# Shaping a minibinder for the ribonuclease P protein

An arginine projects from one strand of the target, and in the starting model four binder side chains gather around it: a glutamate, an aspartate, a serine and a phenylalanine. The target is the protein component of ribonuclease P from Hyphomicrobiales, and its partner is a 77-residue minibinder.

Target sequence: MHRIVKRKDFLAAASGLRANSGPLLLQGRDRADETAPRIGLTVTKKHGNAVERNRIRRRLRAAVRDALPRAGKDGFDYVIVARRAALGTPFADLVKDIERGIARLHSGSRRPPRPAREQTARGPAHADGETLHDQ

Starting binder: GILDIFEDDDFVEIRADKDGDGEIDYSVVIRFDDEDGELYIFVFNANDRMIWKSVVNASRSEMRRVALRIIRRFLRQ

A model of the two together, with the target as the first chain:
Amino acid sequence: MHRIVKRKDFLAAASGLRANSGPLLLQGRDRADETAPRIGLTVTKKHGNAVERNRIRRRLRAAVRDALPRAGKDGFDYVIVARRAALGTPFADLVKDIERGIARLHSGSRRPPRPAREQTARGPAHADGETLHDQ
Amino acid sequence: GILDIFEDDDFVEIRADKDGDGEIDYSVVIRFDDEDGELYIFVFNANDRMIWKSVVNASRSEMRRVALRIIRRFLRQ
């Protein structure tokens, strides 16, 4: 299992595809290559102390090893954001949540493009920084 | 109103409903990139589609404040 280590690659995934699945937020990015899928993990602070957070990371890595061969696609980066409920989620359910989350990411990528007009003119373009337009 | 706030050292997510019915209408995600010192901000609608994005020069410690300000503007539309 290959892992995402650079912060800019986590950022690129955050700007990409998004799907919720149980206690998990899935983010996905097409690297536009054919190399093996890569996985990043984010475990939010509300899950407890450092020991508990490391336990969640181990459980998620193991669940990914089961889920990724069936659900993952070559050329993609996936980031899993584990929310509070992941602490109490049985291992088999984590596997299913990852599989379903990845599947939902990829079903959305088949939709026709939407116009960029959902960026509202009333966003905070003037208040605290620059608004970036769709590319 | 605001339903959930999720935080880590370089990450914030806020999920909010517009009408108080418990259904998420907006989500704000912020990631901090320490190489350029910038907050990268993404806003998603109820269908998990990105509807707005921005980059703000601000510190890691300001992520929650910035996310709250942005989500509140979307809630006031």
């Amino acid at each position: 299992m290959h892992r995402i280590v650079k912060r800019k690659d986590f950022l690129a995934a955050a700007s990409g595809l998004r799907a919720n699945s149980g206690p998990l937020l899935l983010q996905g990015r097409d690297r536009a290559d054919e190399t093996a899928p890569r996985i990043g993990l984010t475990v939010t602070k509300k899950h407890g102390n450092a020991v508990e957070r490391n336990r969640i990371r181990r459980r998620l890595r193991a669940a990914v090893r089961d889920a990724l061969p069936r659900a993952g696609k070559d050329g993609f980066d996936y980031v899993i954001v584990a929310r509070r409920a992941a602490l109490g989620t049985p291992f088999a359910d984590l596997v299913k949540d990852i599989e379903r989350g990845i599947a939902r990411l990829h079903s959305g990528s088949r939709r026709p493009p939407r116009p960029a007009r959902e960026q509202t003119a009333r966003g905070p373009a003037h208040a605290d920084g620059e608004t970036l337009h769709d590319q | 109103g605001i339903l959930d706030i999720f935080e880590d050292d370089d990450f914030v997510e806020i999920r909010a409903d517009k009408d108080g019915d418990g259904e998420i209408d907006y989500s704000v995600v912020i990631r901090f990139d320490d190489e350029d010192g910038e907050l990268y901000i993404f806003v998603f609608n109820a269908n998990d589609r990105m509807i707005w994005k921005s980059v703000v020069n601000a510190s890691r410690s300001e992520m929650r404040r910035v996310a709250l300000r942005i989500i509140r503007r979307f809630l006031r539309q």

Every structure here, and every gain, loss or tie, is computed rather than measured. Each mutation is made in the binder and judged against the running best, initially the starting design.

## Trial 1

Q: What does V55I, an extra carbon on the fifth strand, do?

A: Predicted affinity stays about level, so Val55 remains. Neither side chain holds a steady contact with the target, although the pose shifts and binder Trp52 leaves target Thr131.

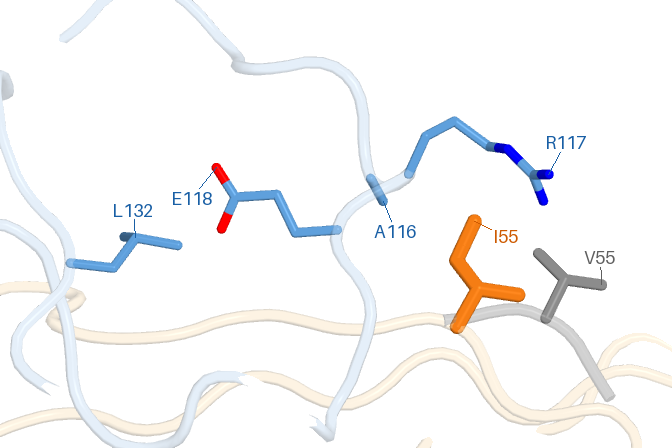
V55I, with the old side chain gray, the new one orange, and target Ala116, Arg117, Glu118 and Leu132 blue. Here and below, any dashes link polar atoms that lie close in one sampled model; some don't hold up in repeat predictions, and the text doesn't count them.

## Trial 2

Q: How does D48T, removing a loop's negative charge, fare?

A: It scores below the running best. Binder Asp48 forms a salt bridge with target Arg18, our opening arginine, and a hydrogen bond with target Asn20. Threonine cannot supply the charge, which may explain why no reliable pose emerges.

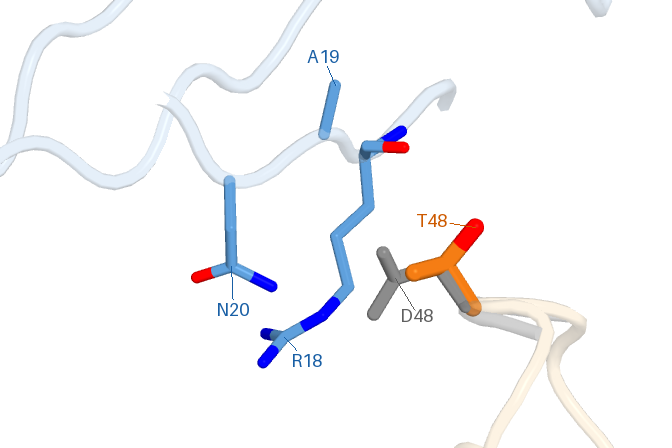
D48T laid onto the earlier pose, with target Arg18, Ala19 and Asn20.

## Trial 3

Q: What if R31L makes a third-strand position hydrophobic?

A: Predicted affinity decreases. Binder Arg31 lies against target Phe10, Leu11 and Ala14 and hydrogen-bonds to target Thr42. Leucine is greasy but lacks the reach and the polar tip, plausible reasons for the loss. Its placement is uncertain.

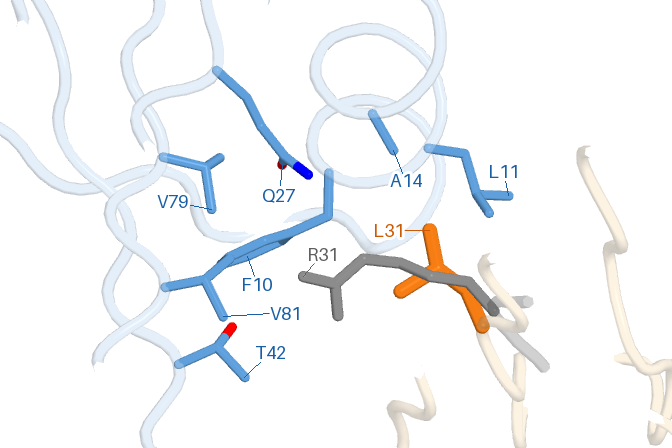
R31L beside target Phe10, Leu11, Ala14 and Thr42.

## Trial 4

Q: What comes of Y40V on the fourth strand?

A: It is expected to hurt. Binder Tyr40 rests on Leu11 in a target helix. Valine is probably too short to do likewise, though the variant gives no dependable pose to check.

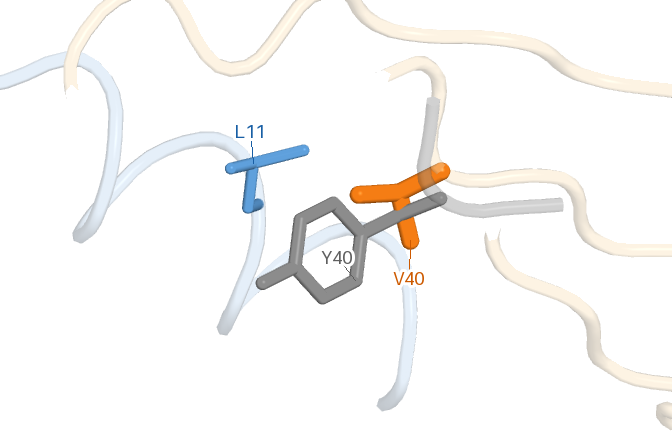
Y40V beside target Leu11.

## Trial 5

Q: And F44W, a larger ring on the same strand?

A: Predicted affinity increases greatly, making this the running best. Both rings lie against target Arg18, and binder Arg15 now also meets target Arg83. Tryptophan's broad, electron-rich face suits an arginine's flat, positive tip, so the gain may come from improving an existing contact.

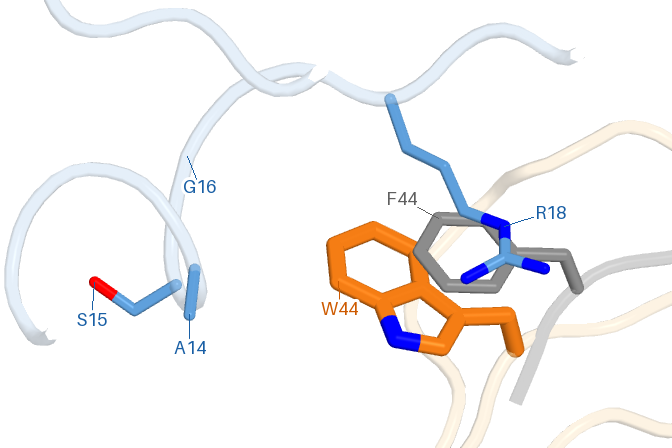
F44W beside target Ala14, Ser15, Gly16 and Arg18.

## Trial 6

Q: Does W52R, trading a fifth-strand ring for a charge, help or hurt?

A: It is expected to hurt. In the running best, binder Trp52 touches target Pro124, Ala125, Gly129 and Glu130. Arginine gains a salt bridge to that glutamate, but the pose moves, and binder Ile51 and Lys53 lose their backbone hydrogen bonds to the target's tail. One new ion pair apparently cannot repay those losses.

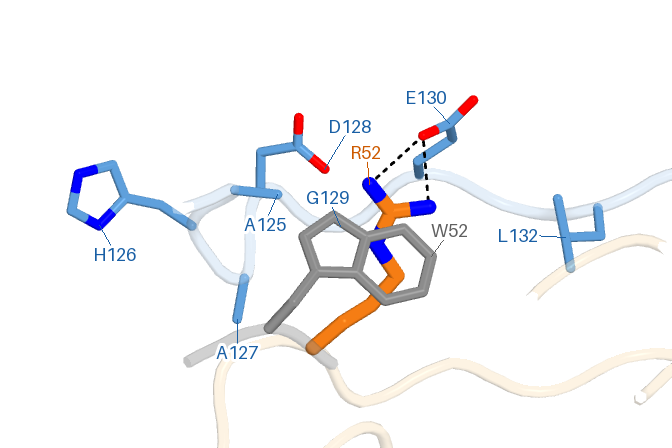
W52R beside target Ala125 through Glu130 and Leu132.

## Trial 7

Q: Next door, what does I51Y do?

A: It scores far below the running best. Binder Ile51 makes a backbone hydrogen bond with target Leu132, whereas the variant cannot be placed with confidence. Tyrosine has the same backbone groups, so that contact alone does not explain the drop.

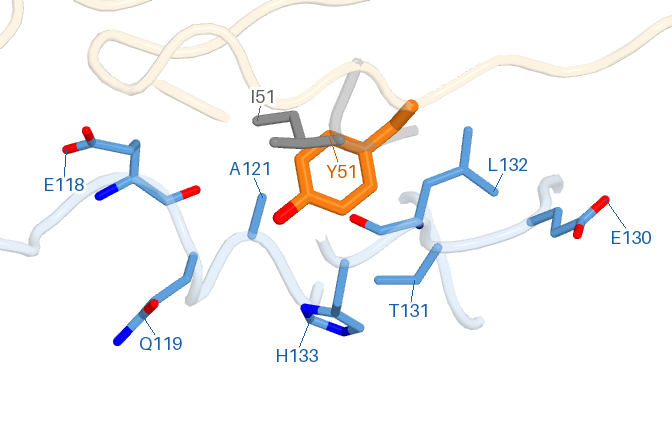
I51Y laid onto the earlier pose, with target Glu130, Thr131, Leu132 and His133.

## Trial 8

Q: What happens when V29D adds an acid to the third strand?

A: Predicted affinity decreases. Binder Val29 only grazes target Arg18 and Gln27, while aspartate forms a salt bridge with that arginine. Elsewhere, binder Ser54 loses its hydrogen bond to the backbone of target Asp128. Since the arginine already has acidic partners, another may not repay the cost of shedding water.

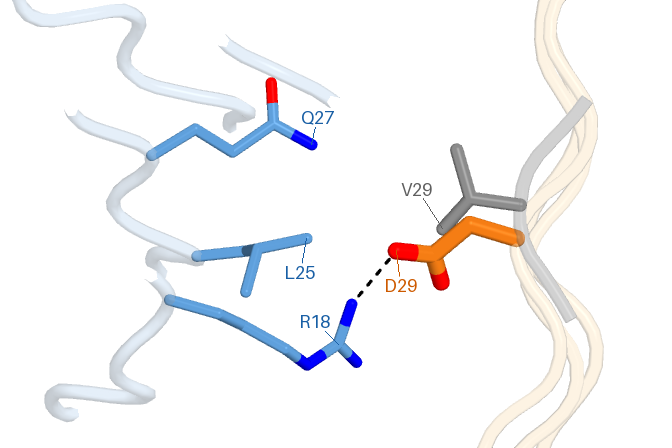
V29D beside target Arg18, Leu25 and Gln27.

## Trial 9

Q: How about an acid on the first strand, F6D?

A: The result is roughly a tie, and the mutation is not kept. Aspartate contacts target Thr44 and Arg83, as phenylalanine does, and binder Asn45 gains a hydrogen bond to target Asp134. The ring seems dispensable.

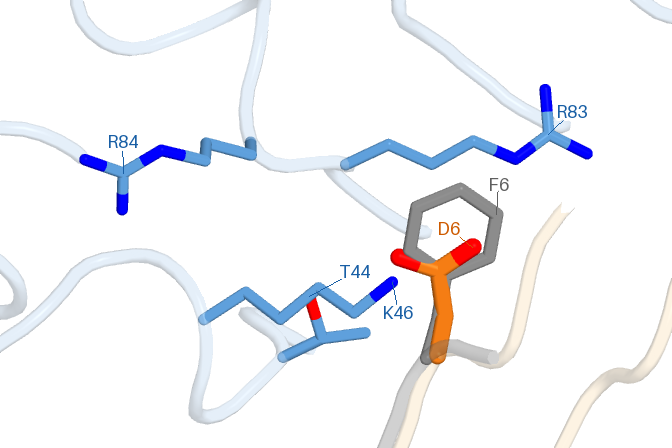
F6D beside target Thr44, Lys46, Arg83 and Arg84.

## Trial 10

Q: What follows from E7P, one position along?

A: Predicted affinity decreases sharply. Binder Glu7 pairs backbone to backbone with target Lys45. Proline lacks an amide hydrogen and fits strands poorly, so it probably disrupts this pairing. No convincing pose is found.

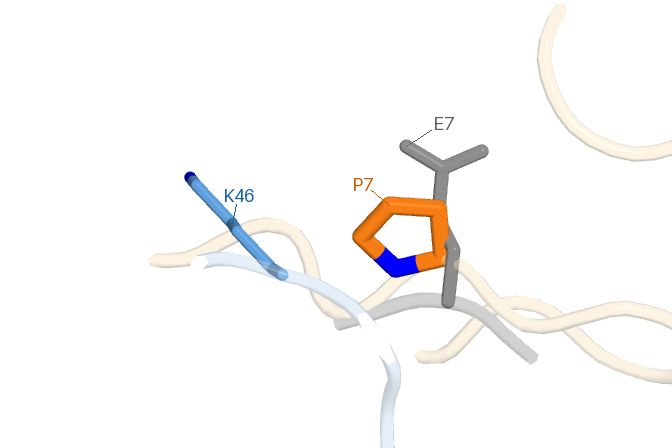
E7P laid onto the earlier pose, with target Lys46.

## Trial 11

Q: What does D8A, trimming the next side chain, do?

A: It scores above the running best and is carried forward. Binder Asp8 sits against target Thr42, while alanine only brushes that area. Binder Phe6 gains contacts with target Thr42, Val81 and Ala82, although binder Phe11 loses target Thr44. The small, neutral residue may let the strand settle closer.

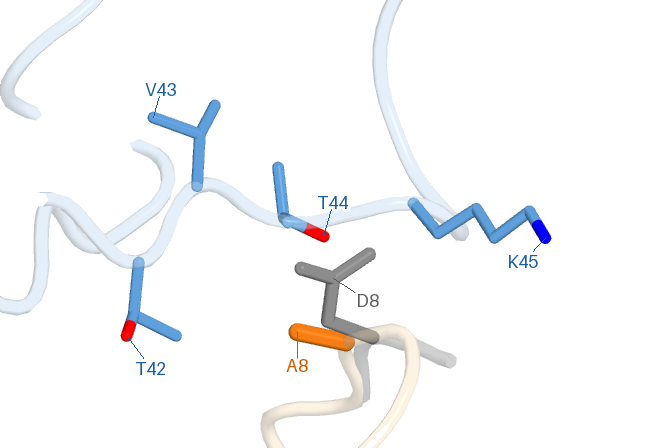
D8A beside target Thr42, Val43, Thr44 and Lys45.

## Trial 12

Q: With Ala8 in place, how does F6N fare?

A: Predicted affinity increases, and Asn6 joins the running best. It keeps target Thr44 and Arg83 but gives up the ring's other contacts, and binder Glu7 loses a backbone hydrogen bond to target Thr44. The contacts do not explain the gain. Aspartate merely tied here, but in a binder that still had Asp8, so the two trials do not isolate charge.

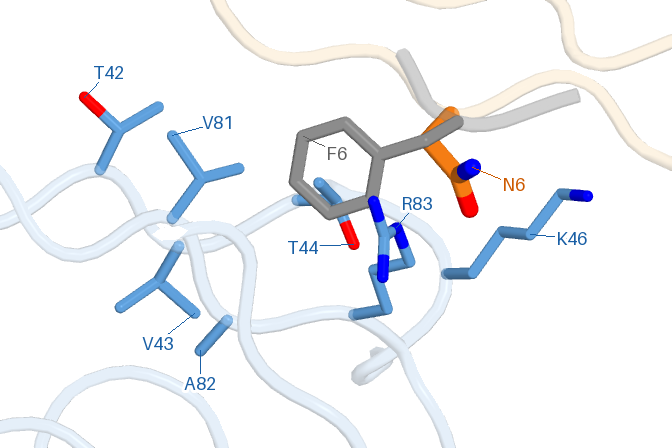
F6N beside target Thr42, Thr44, Val81 and Arg83.

## Trial 13

Q: What about an alanine on the fifth strand, K53A?

A: It is expected to hurt badly. Binder Lys53 holds target Glu130 through a salt bridge and a backbone hydrogen bond, and leans on target Leu132. Alanine retains only a faint touch of the leucine, and the pose shifts. The long, charged side chain probably helps keep the backbones aligned.

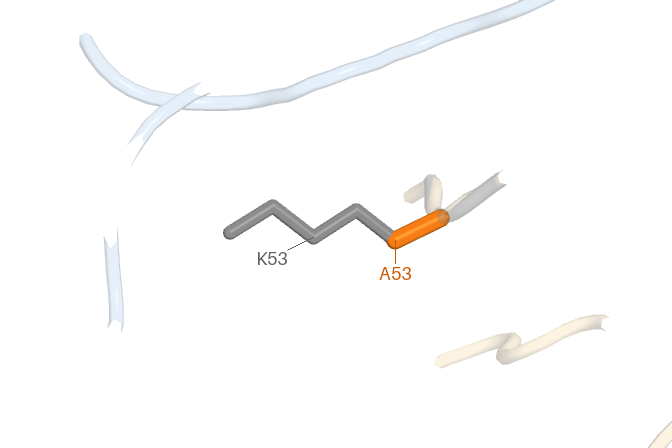
K53A, with the old binder laid onto the new pose and no target residue near enough to draw.

## Trial 14

Q: How does R31N, a short polar residue on the third strand, compare?

A: It scores below the running best. Asparagine hydrogen-bonds to target Arg7 but forfeits target Phe10, Leu11, Ala14 and Thr42. With leucine also losing here, the position seems to favor length and a polar tip together.

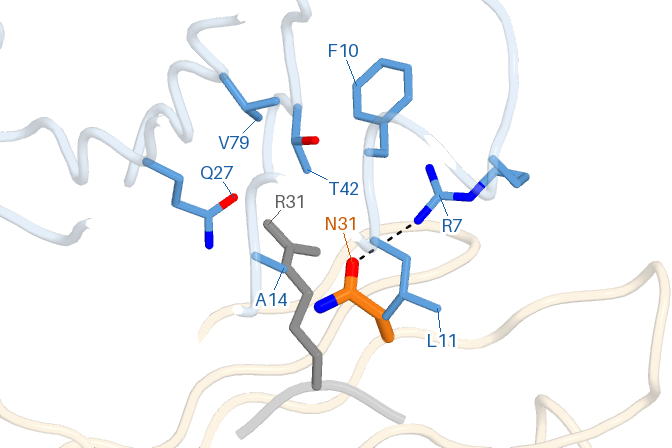
R31N beside target Arg7, Phe10, Leu11, Ala14 and Thr42.

## Trial 15

Q: What does M50V do in the loop before the fifth strand?

A: Predicted affinity decreases steeply. Binder Met50 spans target Ser15, in a helix, and target Leu132, in the tail. In an altered pose, valine keeps the leucine but exchanges the serine for target Pro113. It may be too short to bridge the original pair.

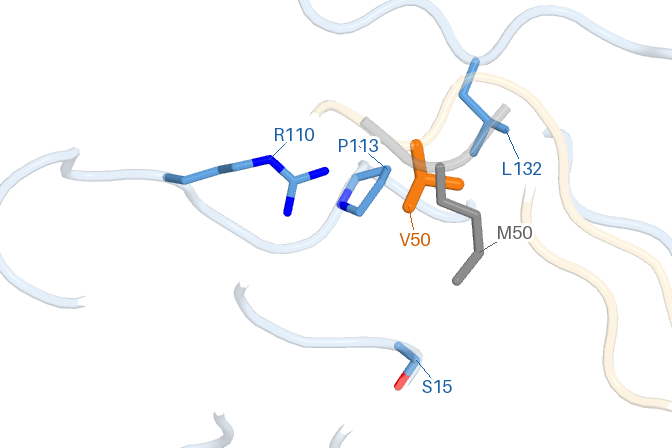
M50V beside target Ser15, Arg110, Pro113 and Leu132.

## Trial 16

Q: What if I51K puts a positive charge on the fifth strand?

A: It scores far below the running best. With no trustworthy pose, the backbone bond to target Leu132 cannot be confirmed. Tyrosine and lysine both lack isoleucine's branching near the backbone, which may steady this strand for pairing.

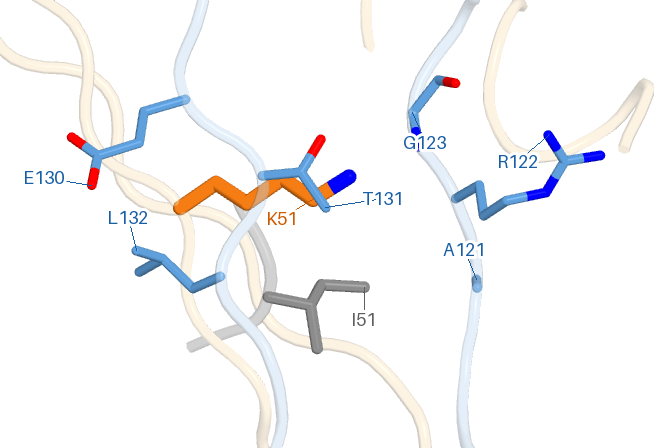
I51K laid onto the earlier pose, with target Arg122, Glu130, Thr131 and Leu132.

## Trial 17

Q: Does R15M, neutralizing a second-strand position, help or hurt?

A: It is expected to hurt. Binder Arg15 lies against target Arg83 despite their like charges. Methionine keeps the contact and removes the apparent repulsion, so the contacts leave this loss unexplained.

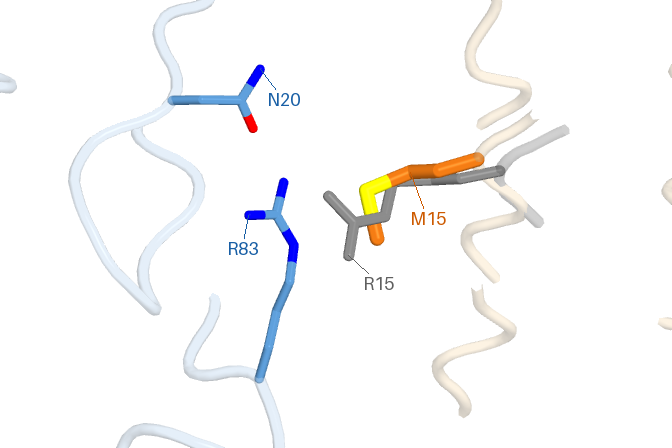
R15M beside target Asn20 and Arg83.

## What the target wants

The overall best design carries F6N+D8A+F44W, and its predicted affinity is far above that of the start, with a confidently modelled interface.

Final binder: GILDINEADDFVEIRADKDGDGEIDYSVVIRFDDEDGELYIFVWNANDRMIWKSVVNASRSEMRRVALRIIRRFLRQ

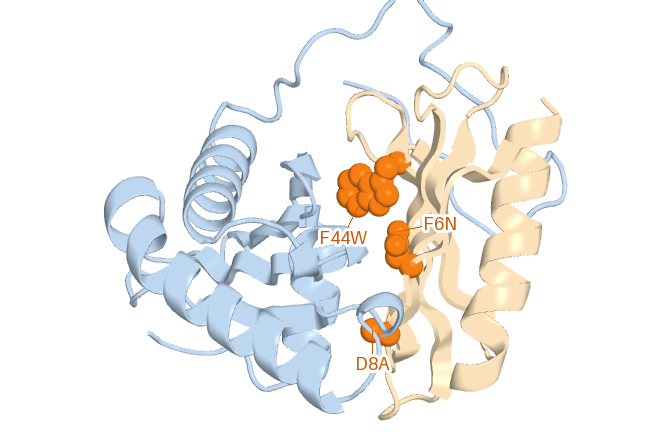
The final complex, target pale blue and binder pale orange, with the side chains changed by F6N+D8A+F44W as orange spheres.

Around target Arg18, the predictions favor a broad aromatic at binder position 44 and an acid at 48, alongside the untested Glu13. Against the target's nearby helix, they favor reach: binder Arg31, Tyr40 and Met50.

Backbone pairing appears to carry much of the rest. Near target Lys45, the favored binder has an intact backbone bond at position 7, a small residue at 8 and asparagine at 6. Along the target's tail, it has branched Ile51, aromatic Trp52 and positive Lys53.

The predictions disfavor proline at binder position 7, shortening the side chains that reach the helix, and substitutions at 51 to 53. They also caution against designing by charge alone: new salt bridges from binder positions 29 and 52, and removal of a like charge at 15, all lower predicted affinity.